# Shaping a nanobody against GTP cyclohydrolase 1

A helical glutamine lay at the heart of this site on GTP cyclohydrolase 1 from Leptospira biflexa serovar Patoc, within reach of all three CDR loops of the starting nanobody. Every structure and outcome described here came from computational prediction, with nothing measured at the bench.

Target sequence: MENLIEEILKQIGEDPNREGLVKTPNRVKKAYDFLTSGYKADINQLVNGAIFEENTTGMVLVRDIEMYSLCEHHLLPFYGRAHVAYIPNKKIIGISKIPRIVDVFARRLQVQERLTDQIAQAIQETLDPLGVGVVIKAKHLCMMMRGVEKQNSELFTSSLLGLFKTDPTTRSEFLDLIRTGSH

Starting nanobody: EVQLVESGGGLVQAGGSLRLSCAASGFTVSLSEMGWYRQAPGKQRVVVASIYISGSTDYPDSVKGRFTISRDNAKNTVYLQMNSLKPEDTAVYYCAKENVFKALQYHWGQGTQVTVSS

Predicted complex (target, then binder):
Amino acid sequence: MENLIEEILKQIGEDPNREGLVKTPNRVKKAYDFLTSGYKADINQLVNGAIFEENTTGMVLVRDIEMYSLCEHHLLPFYGRAHVAYIPNKKIIGISKIPRIVDVFARRLQVQERLTDQIAQAIQETLDPLGVGVVIKAKHLCMMMRGVEKQNSELFTSSLLGLFKTDPTTRSEFLDLIRTGSH
Amino acid sequence: EVQLVESGGGLVQAGGSLRLSCAASGFTVSLSEMGWYRQAPGKQRVVVASIYISGSTDYPDSVKGRFTISRDNAKNTVYLQMNSLKPEDTAVYYCAKENVFKALQYHWGQGTQVTVSS
């Protein structure tokens, strides 16, 4: 990777040997290793020992999960908040694992719509819940840095499964809960 | 445990039709990304149809208009309708489910042979 980054520097008209850039190829490699680390993750290992049997019936919501990802179109960042909820079907997960599952998918080259769906699918397959709700609200630097005008600075995406899709009361409760804290 | 069992393959004359079935267990097909792949002798396994959670579908140009993926959520089953079959469609056909736990991996069935005679 470092030699490819050095070539990028040359191609954009810079001198890779200049003092401010001599370490840049290595720094970029380390940054990209972290930002793409979700490709190496195994969700089975991540959740091992953190799934419990409980007869709870209420919605479990982890909201305002900070999210940073790379748009696959330009390799530029998008960032914002993810809100993840499920209604248990005899299984619950340690709440600290929900943000880590979000990071697994966010630390890849992404499209926000796909990121939203993948989180929902991972929760569904991990817990077999009665429903899943995932909402992501994010800003895309490719539009903010390259746009002619400041259009909508935030993109909203949702993935609603089971009761979150079929029951308006469940869906309204979820949407109200994530809005109340965001102001 | 994820299990995928394909059926409906066989010998068919060029221009004919076949419908493949993929019976799924251990997960819900309507809540997963599903696909059909094929592998001709000596070639790599390639996608011929995809169906997403939304119900949207996607096909490569080589089969577009001839192949249709669908699902029956009540039977937890995915189908591939293959029309206007050509000898070039001769392959083992595999049902696939995206492995959401490990990137770039799939769960596969055992495959069903489709042979198209001229």

Each round was compared with the parent sequence, the best design up to that point. Numbering runs sequentially along each chain, not by an antibody scheme, and all replacements were in the binder.

## Round 1: L31->V/V100->W

L31 in CDR1 rested on target Q124 and L161, while V100 in CDR3 sat among target F105, Q121, A122 and E125. With valine and tryptophan in their places, predicted affinity was far lower. No reliable binding mode emerged. Tryptophan may have been too bulky, but the two effects could not be separated.

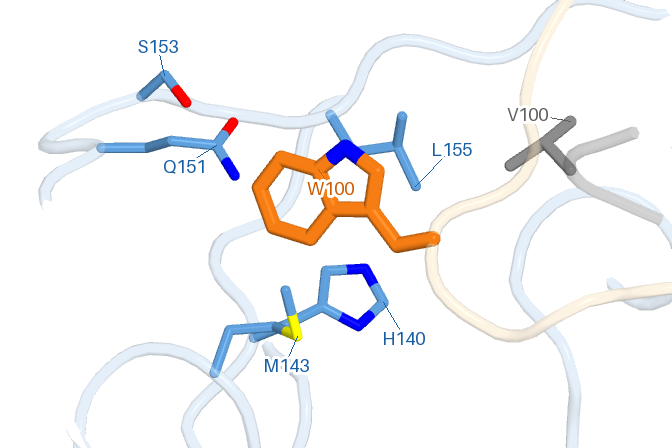
V100->W is shown near target H140, M143 and Q151, with the old binder overlaid on the new pose (old side chain gray, new orange, target blue). These views use one predicted model apiece and draw its polar contacts as dashes; a bond that most other predictions lack is treated as absent in the text.

## Round 2: I53->P/K102->H

I53 in CDR2 touched target Q121, and K102 in CDR3 formed a salt bridge with target D42. The variant was a much poorer predicted binder and could not be placed with confidence. Proline might have distorted CDR2, and a mostly uncharged histidine would pair poorly with aspartate.

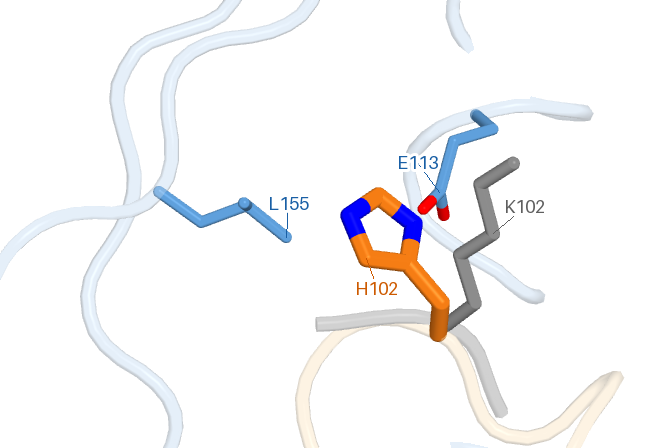
K102->H appears with target E113 and L155, the old binder superimposed on the new pose.

## Round 3: S32->H

S32 in CDR1 only grazed target Q121 and E125. Histidine was predicted to be strongly deleterious. The model found no dependable pose, suggesting that this position had little room for a ring.

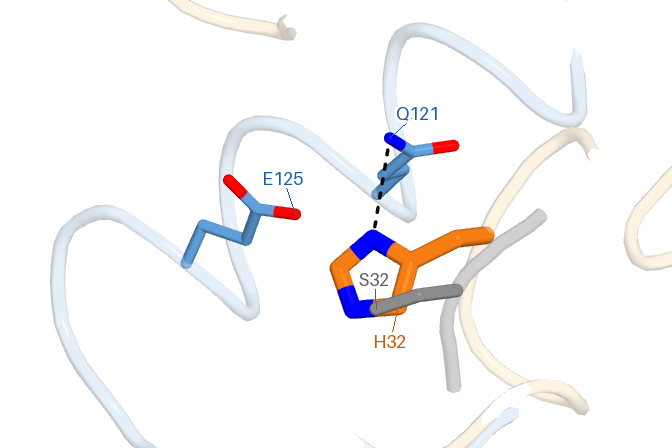
S32->H is drawn beside target Q121 and E125.

## Round 4: E33->Y/F101->Y

E33 in CDR1 brushed target Q121. F101 in CDR3 lay against target I43, N44 and E125, with a backbone-to-backbone hydrogen bond to I43. The two tyrosines together were predicted to be neutral and were not kept.

Y33 reached target R114 and made a backbone hydrogen bond to Q121, while Y101 added hydrogen bonds to target E125 and T126. Lost packing at binder L31 and V100 may have offset these gains.

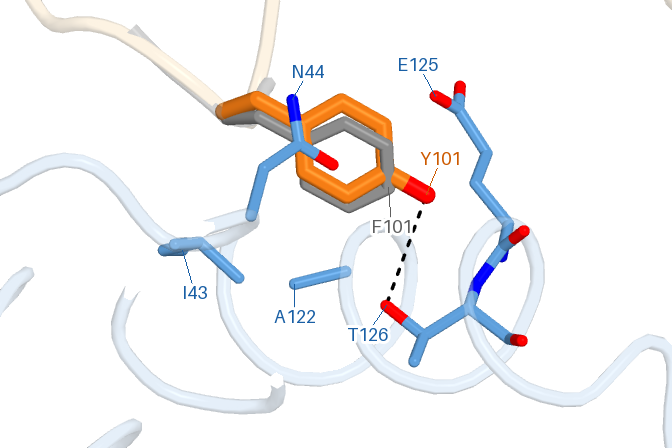
F101->Y is shown among target I43, N44, E125 and T126.

## Round 5: S32->A/I53->L

Binder S32 sat at the edge of target Q121 and E125, and binder I53 leaned on Q121. Predicted affinity was essentially unchanged, so the parent sequence stayed. L53 reached target L161, but binder V100 and K102 lost some packing and binder R71 approached the like-charged target K165, perhaps cancelling any benefit.

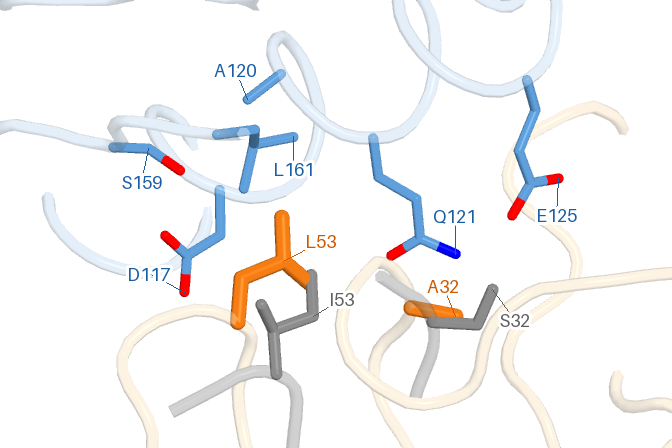
S32->A/I53->L appears with target D117, Q121, E125 and L161.

## Round 6: E33->F

Binder E33 had only marginal contact with target Q121. The phenylalanine variant was predicted to bind slightly more tightly and became the parent sequence. F33 made a backbone hydrogen bond to Q121, and binder I53 settled against target D117. Removing a negative charge near this acidic helix may have helped.

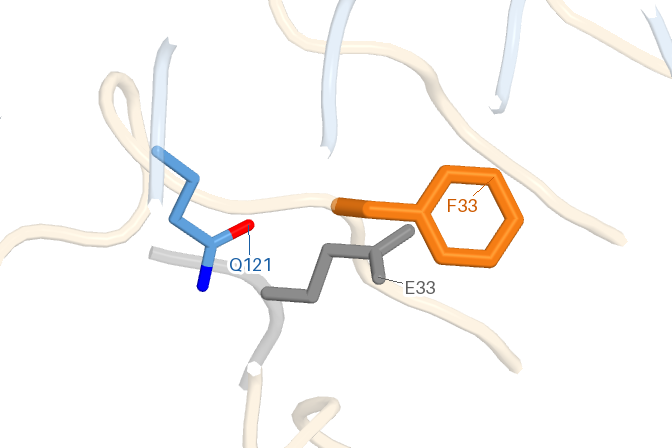
E33->F is drawn next to target Q121.

## Round 7: F33->Q/K102->W

Binder F33 held the backbone hydrogen bond to target Q121, and binder K102 lay against target D42. This pair was predicted to bind far more weakly, with no trustworthy pose. As in round 2, losing the positive charge near D42 was a plausible cause, though it was never tested alone.

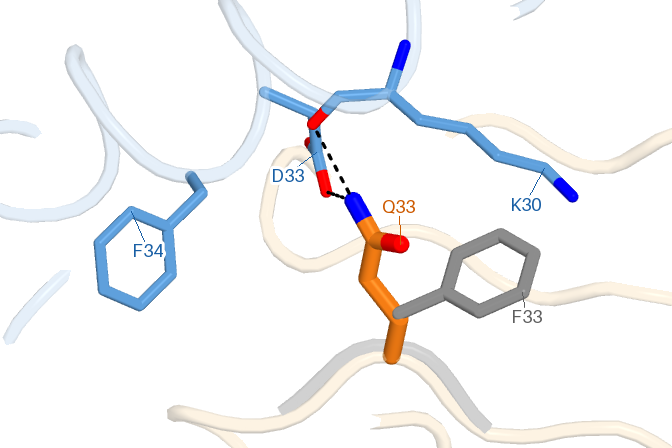
F33->Q is shown with target K30, D33 and F34, the old binder overlaid on the new pose.

## Round 8: V100->K

Binder V100 nestled against target F105, Q121 and A122. Lysine made predicted affinity much lower and left the binding mode uncertain. A long, charged side chain probably did not suit this compact, partly nonpolar space.

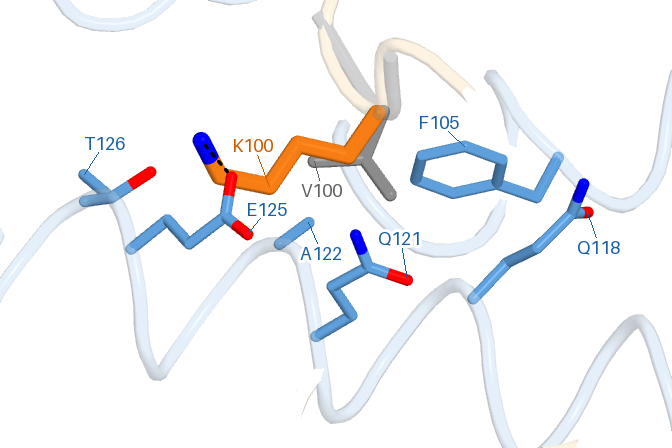
V100->K appears among target F105, Q121, A122 and E125.

## Round 9: I53->L

Binder I53 now rested on target D117 and made a backbone hydrogen bond to it. Leucine was predicted to be beneficial and was carried forward. It kept both interactions and added target L161, on a strand. Branching farther from the backbone probably let it reach that hydrophobic neighbor.

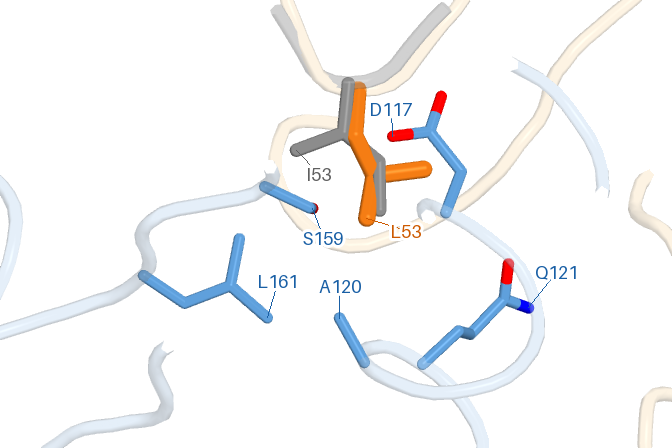
I53->L is shown with target D117, A120, Q121 and L161.

## Round 10: Y52->L

Y52 in CDR2 lay across target E113 and R114. The leucine variant was a poorer predicted binder and was set aside. L52 touched the same residues, but hydrogen bonds from binder F33, L53 and E98 to target Q121, D117 and Q118, respectively, disappeared. The loops may have shifted on the helix.

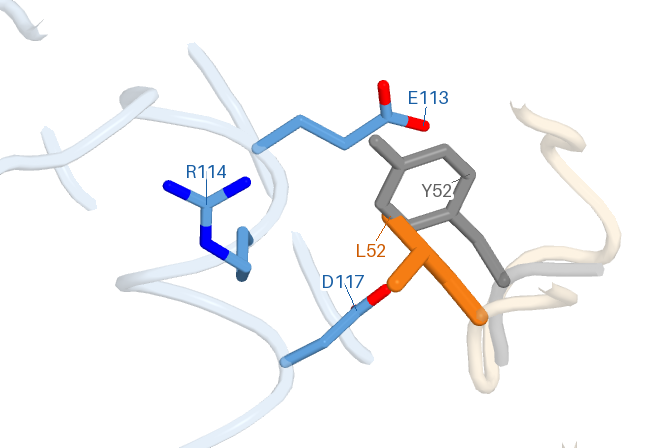
Y52->L is drawn beside target E113, R114 and D117.

## Round 11: Y52->H

The same tyrosine, against target E113 and R114, was exchanged for histidine. Predicted binding stayed about level, and the parent sequence was retained. H52 hydrogen-bonded to target D117, possibly compensating for the backbone hydrogen bonds lost at binder F33 and L53.

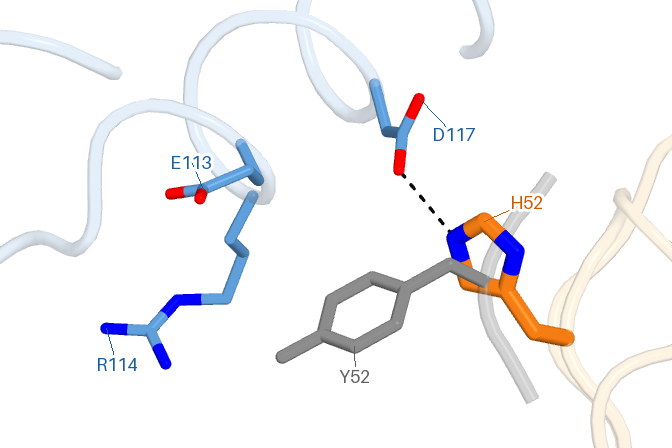
Y52->H appears with target E113, R114 and D117.

## Round 12: F33->I/Y52->L

Binder F33 made its backbone hydrogen bond to target Q121, while Y52 covered target E113 and R114. Predicted affinity was far higher, and both replacements entered the parent sequence.

I33 kept the hydrogen bond and added packing against target D117 and Q118, while L52 preserved the tyrosine's contacts. Since Y52->L alone had been predicted to be deleterious, the gain pointed to I33, alone or in concert with L52. Its compact, branched shape probably fitted the helix better than a ring did.

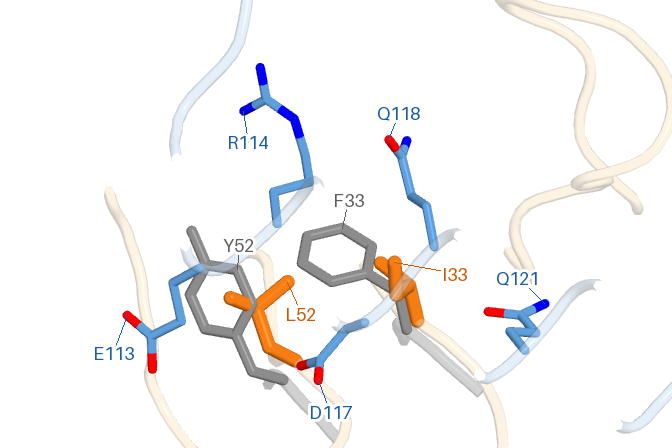
F33->I/Y52->L is shown along target E113, R114, D117, Q118 and Q121.

## Round 13: A103->L

A103 in CDR3 sat against target Y39. Leucine was predicted to be highly deleterious. It reached target R108 as well, but binder F101 lost its backbone hydrogen bond to target I43, and binder K102 lost its packing and salt bridge with target D42. The extra bulk probably pushed CDR3 out of place.

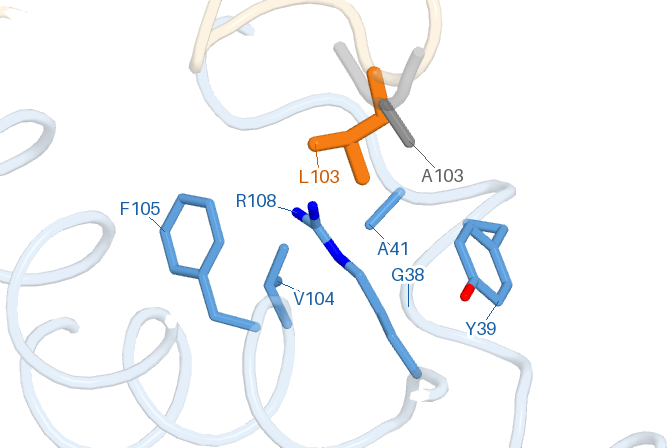
A103->L is drawn among target G38, Y39, F105 and R108.

## Round 14: S32->A

Binder S32 still made only glancing contact with target Q121 and E125. Alanine gave a better predicted binder, which became the parent sequence. The contacts were unchanged and did not explain the gain. Together, this replacement and I53->L had been neutral in round 5, so the surrounding sequence seemed to matter.

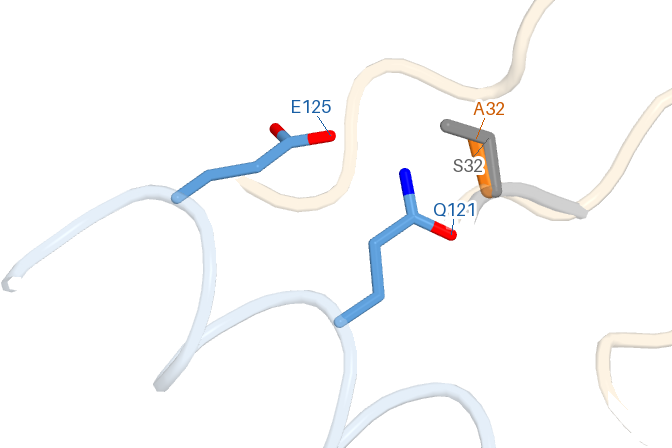
S32->A appears beside target Q121 and E125.

## Round 15: L52->N/A103->Y

Binder L52 touched target E113 and R114, and binder A103 touched target Y39. The variant was predicted to bind much more weakly. N52 switched to a hydrogen bond with target D117, and Y103 extended to target R108. Binder I33 and E98 lost contacts with target Q118, and binder L53 lost its hydrogen bond to D117. Crowding at 103 would agree with round 13, but either replacement could have contributed.

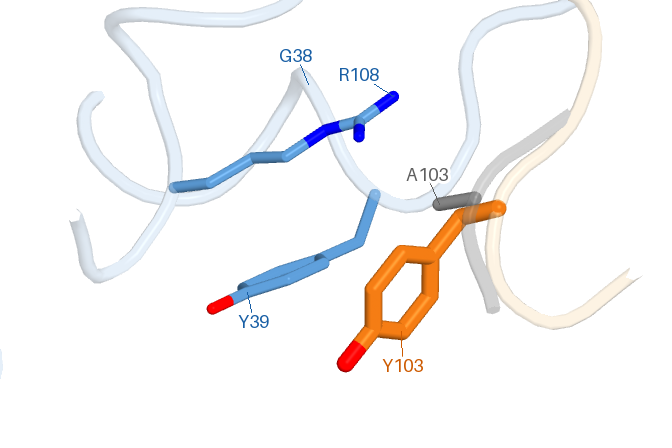
A103->Y is shown with target G38, Y39 and R108.

## Round 16: L52->Y

Binder L52, lying on target E113 and R114, was returned to tyrosine. The reversal was predicted to be neutral, so leucine stayed. Y52 retained contact with R114, and binder L104 met target Y39. With I33 present, either residue served at 52, which supported isoleucine as the main source of the gain in round 12.

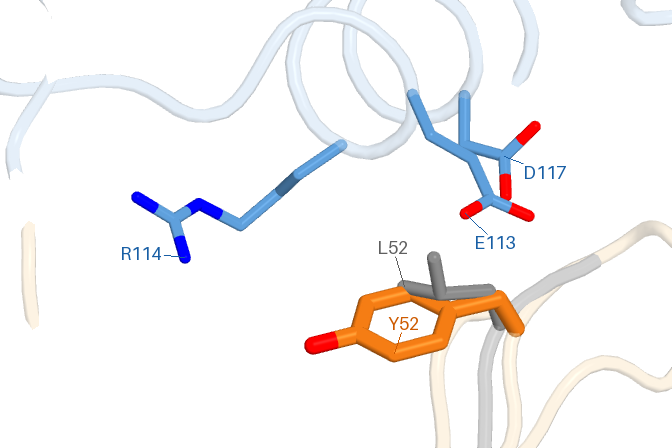
L52->Y is drawn near target E113, R114 and D117.

## The final design and the target's preferences

The best design came from round 14. It carried S32->A/E33->I/Y52->L/I53->L and had a confidently modelled interface, with far higher predicted affinity than the start.

Final nanobody: EVQLVESGGGLVQAGGSLRLSCAASGFTVSLAIMGWYRQAPGKQRVVVASILLSGSTDYPDSVKGRFTISRDNAKNTVYLQMNSLKPEDTAVYYCAKENVFKALQYHWGQGTQVTVSS

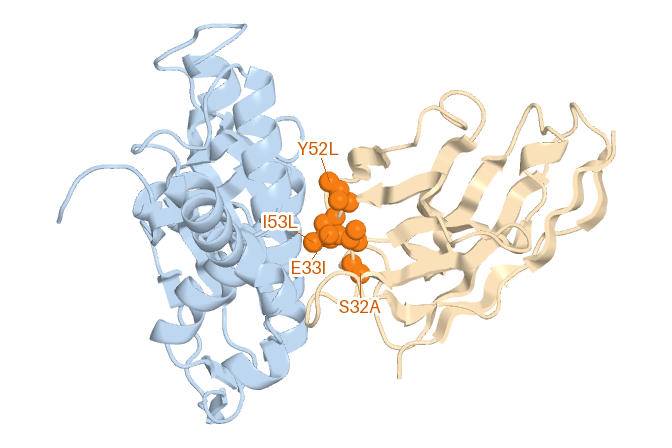
The whole final complex is shown with the target pale blue, the binder pale orange and side chains that differ from the start as orange spheres.

The predictions favored branched aliphatic side chains along the target's Q121 helix: isoleucine at binder 33 against D117 and Q118, and leucine at binder 53 reaching from D117 to L161. Binder 32 did best as a small alanine, while 52 accepted leucine or tyrosine alongside I33. Binder L31 added packing on target Q124 and L161, and binder S56, K97 and E98 made polar links to target E113, E125 and Q118, respectively.

In CDR3, the predictions favored a compact valine at 100 against target F105, an aromatic ring at 101 beside target I43, and alanine at 103 against target Y39. Lysine at 102 opposite target D42 also appeared worth keeping, although that evidence came only from paired replacements. The predictions argued against bulk at binder 32 or 103, a long charged residue at 100 and, less certainly, tryptophan at 100 or proline at 53.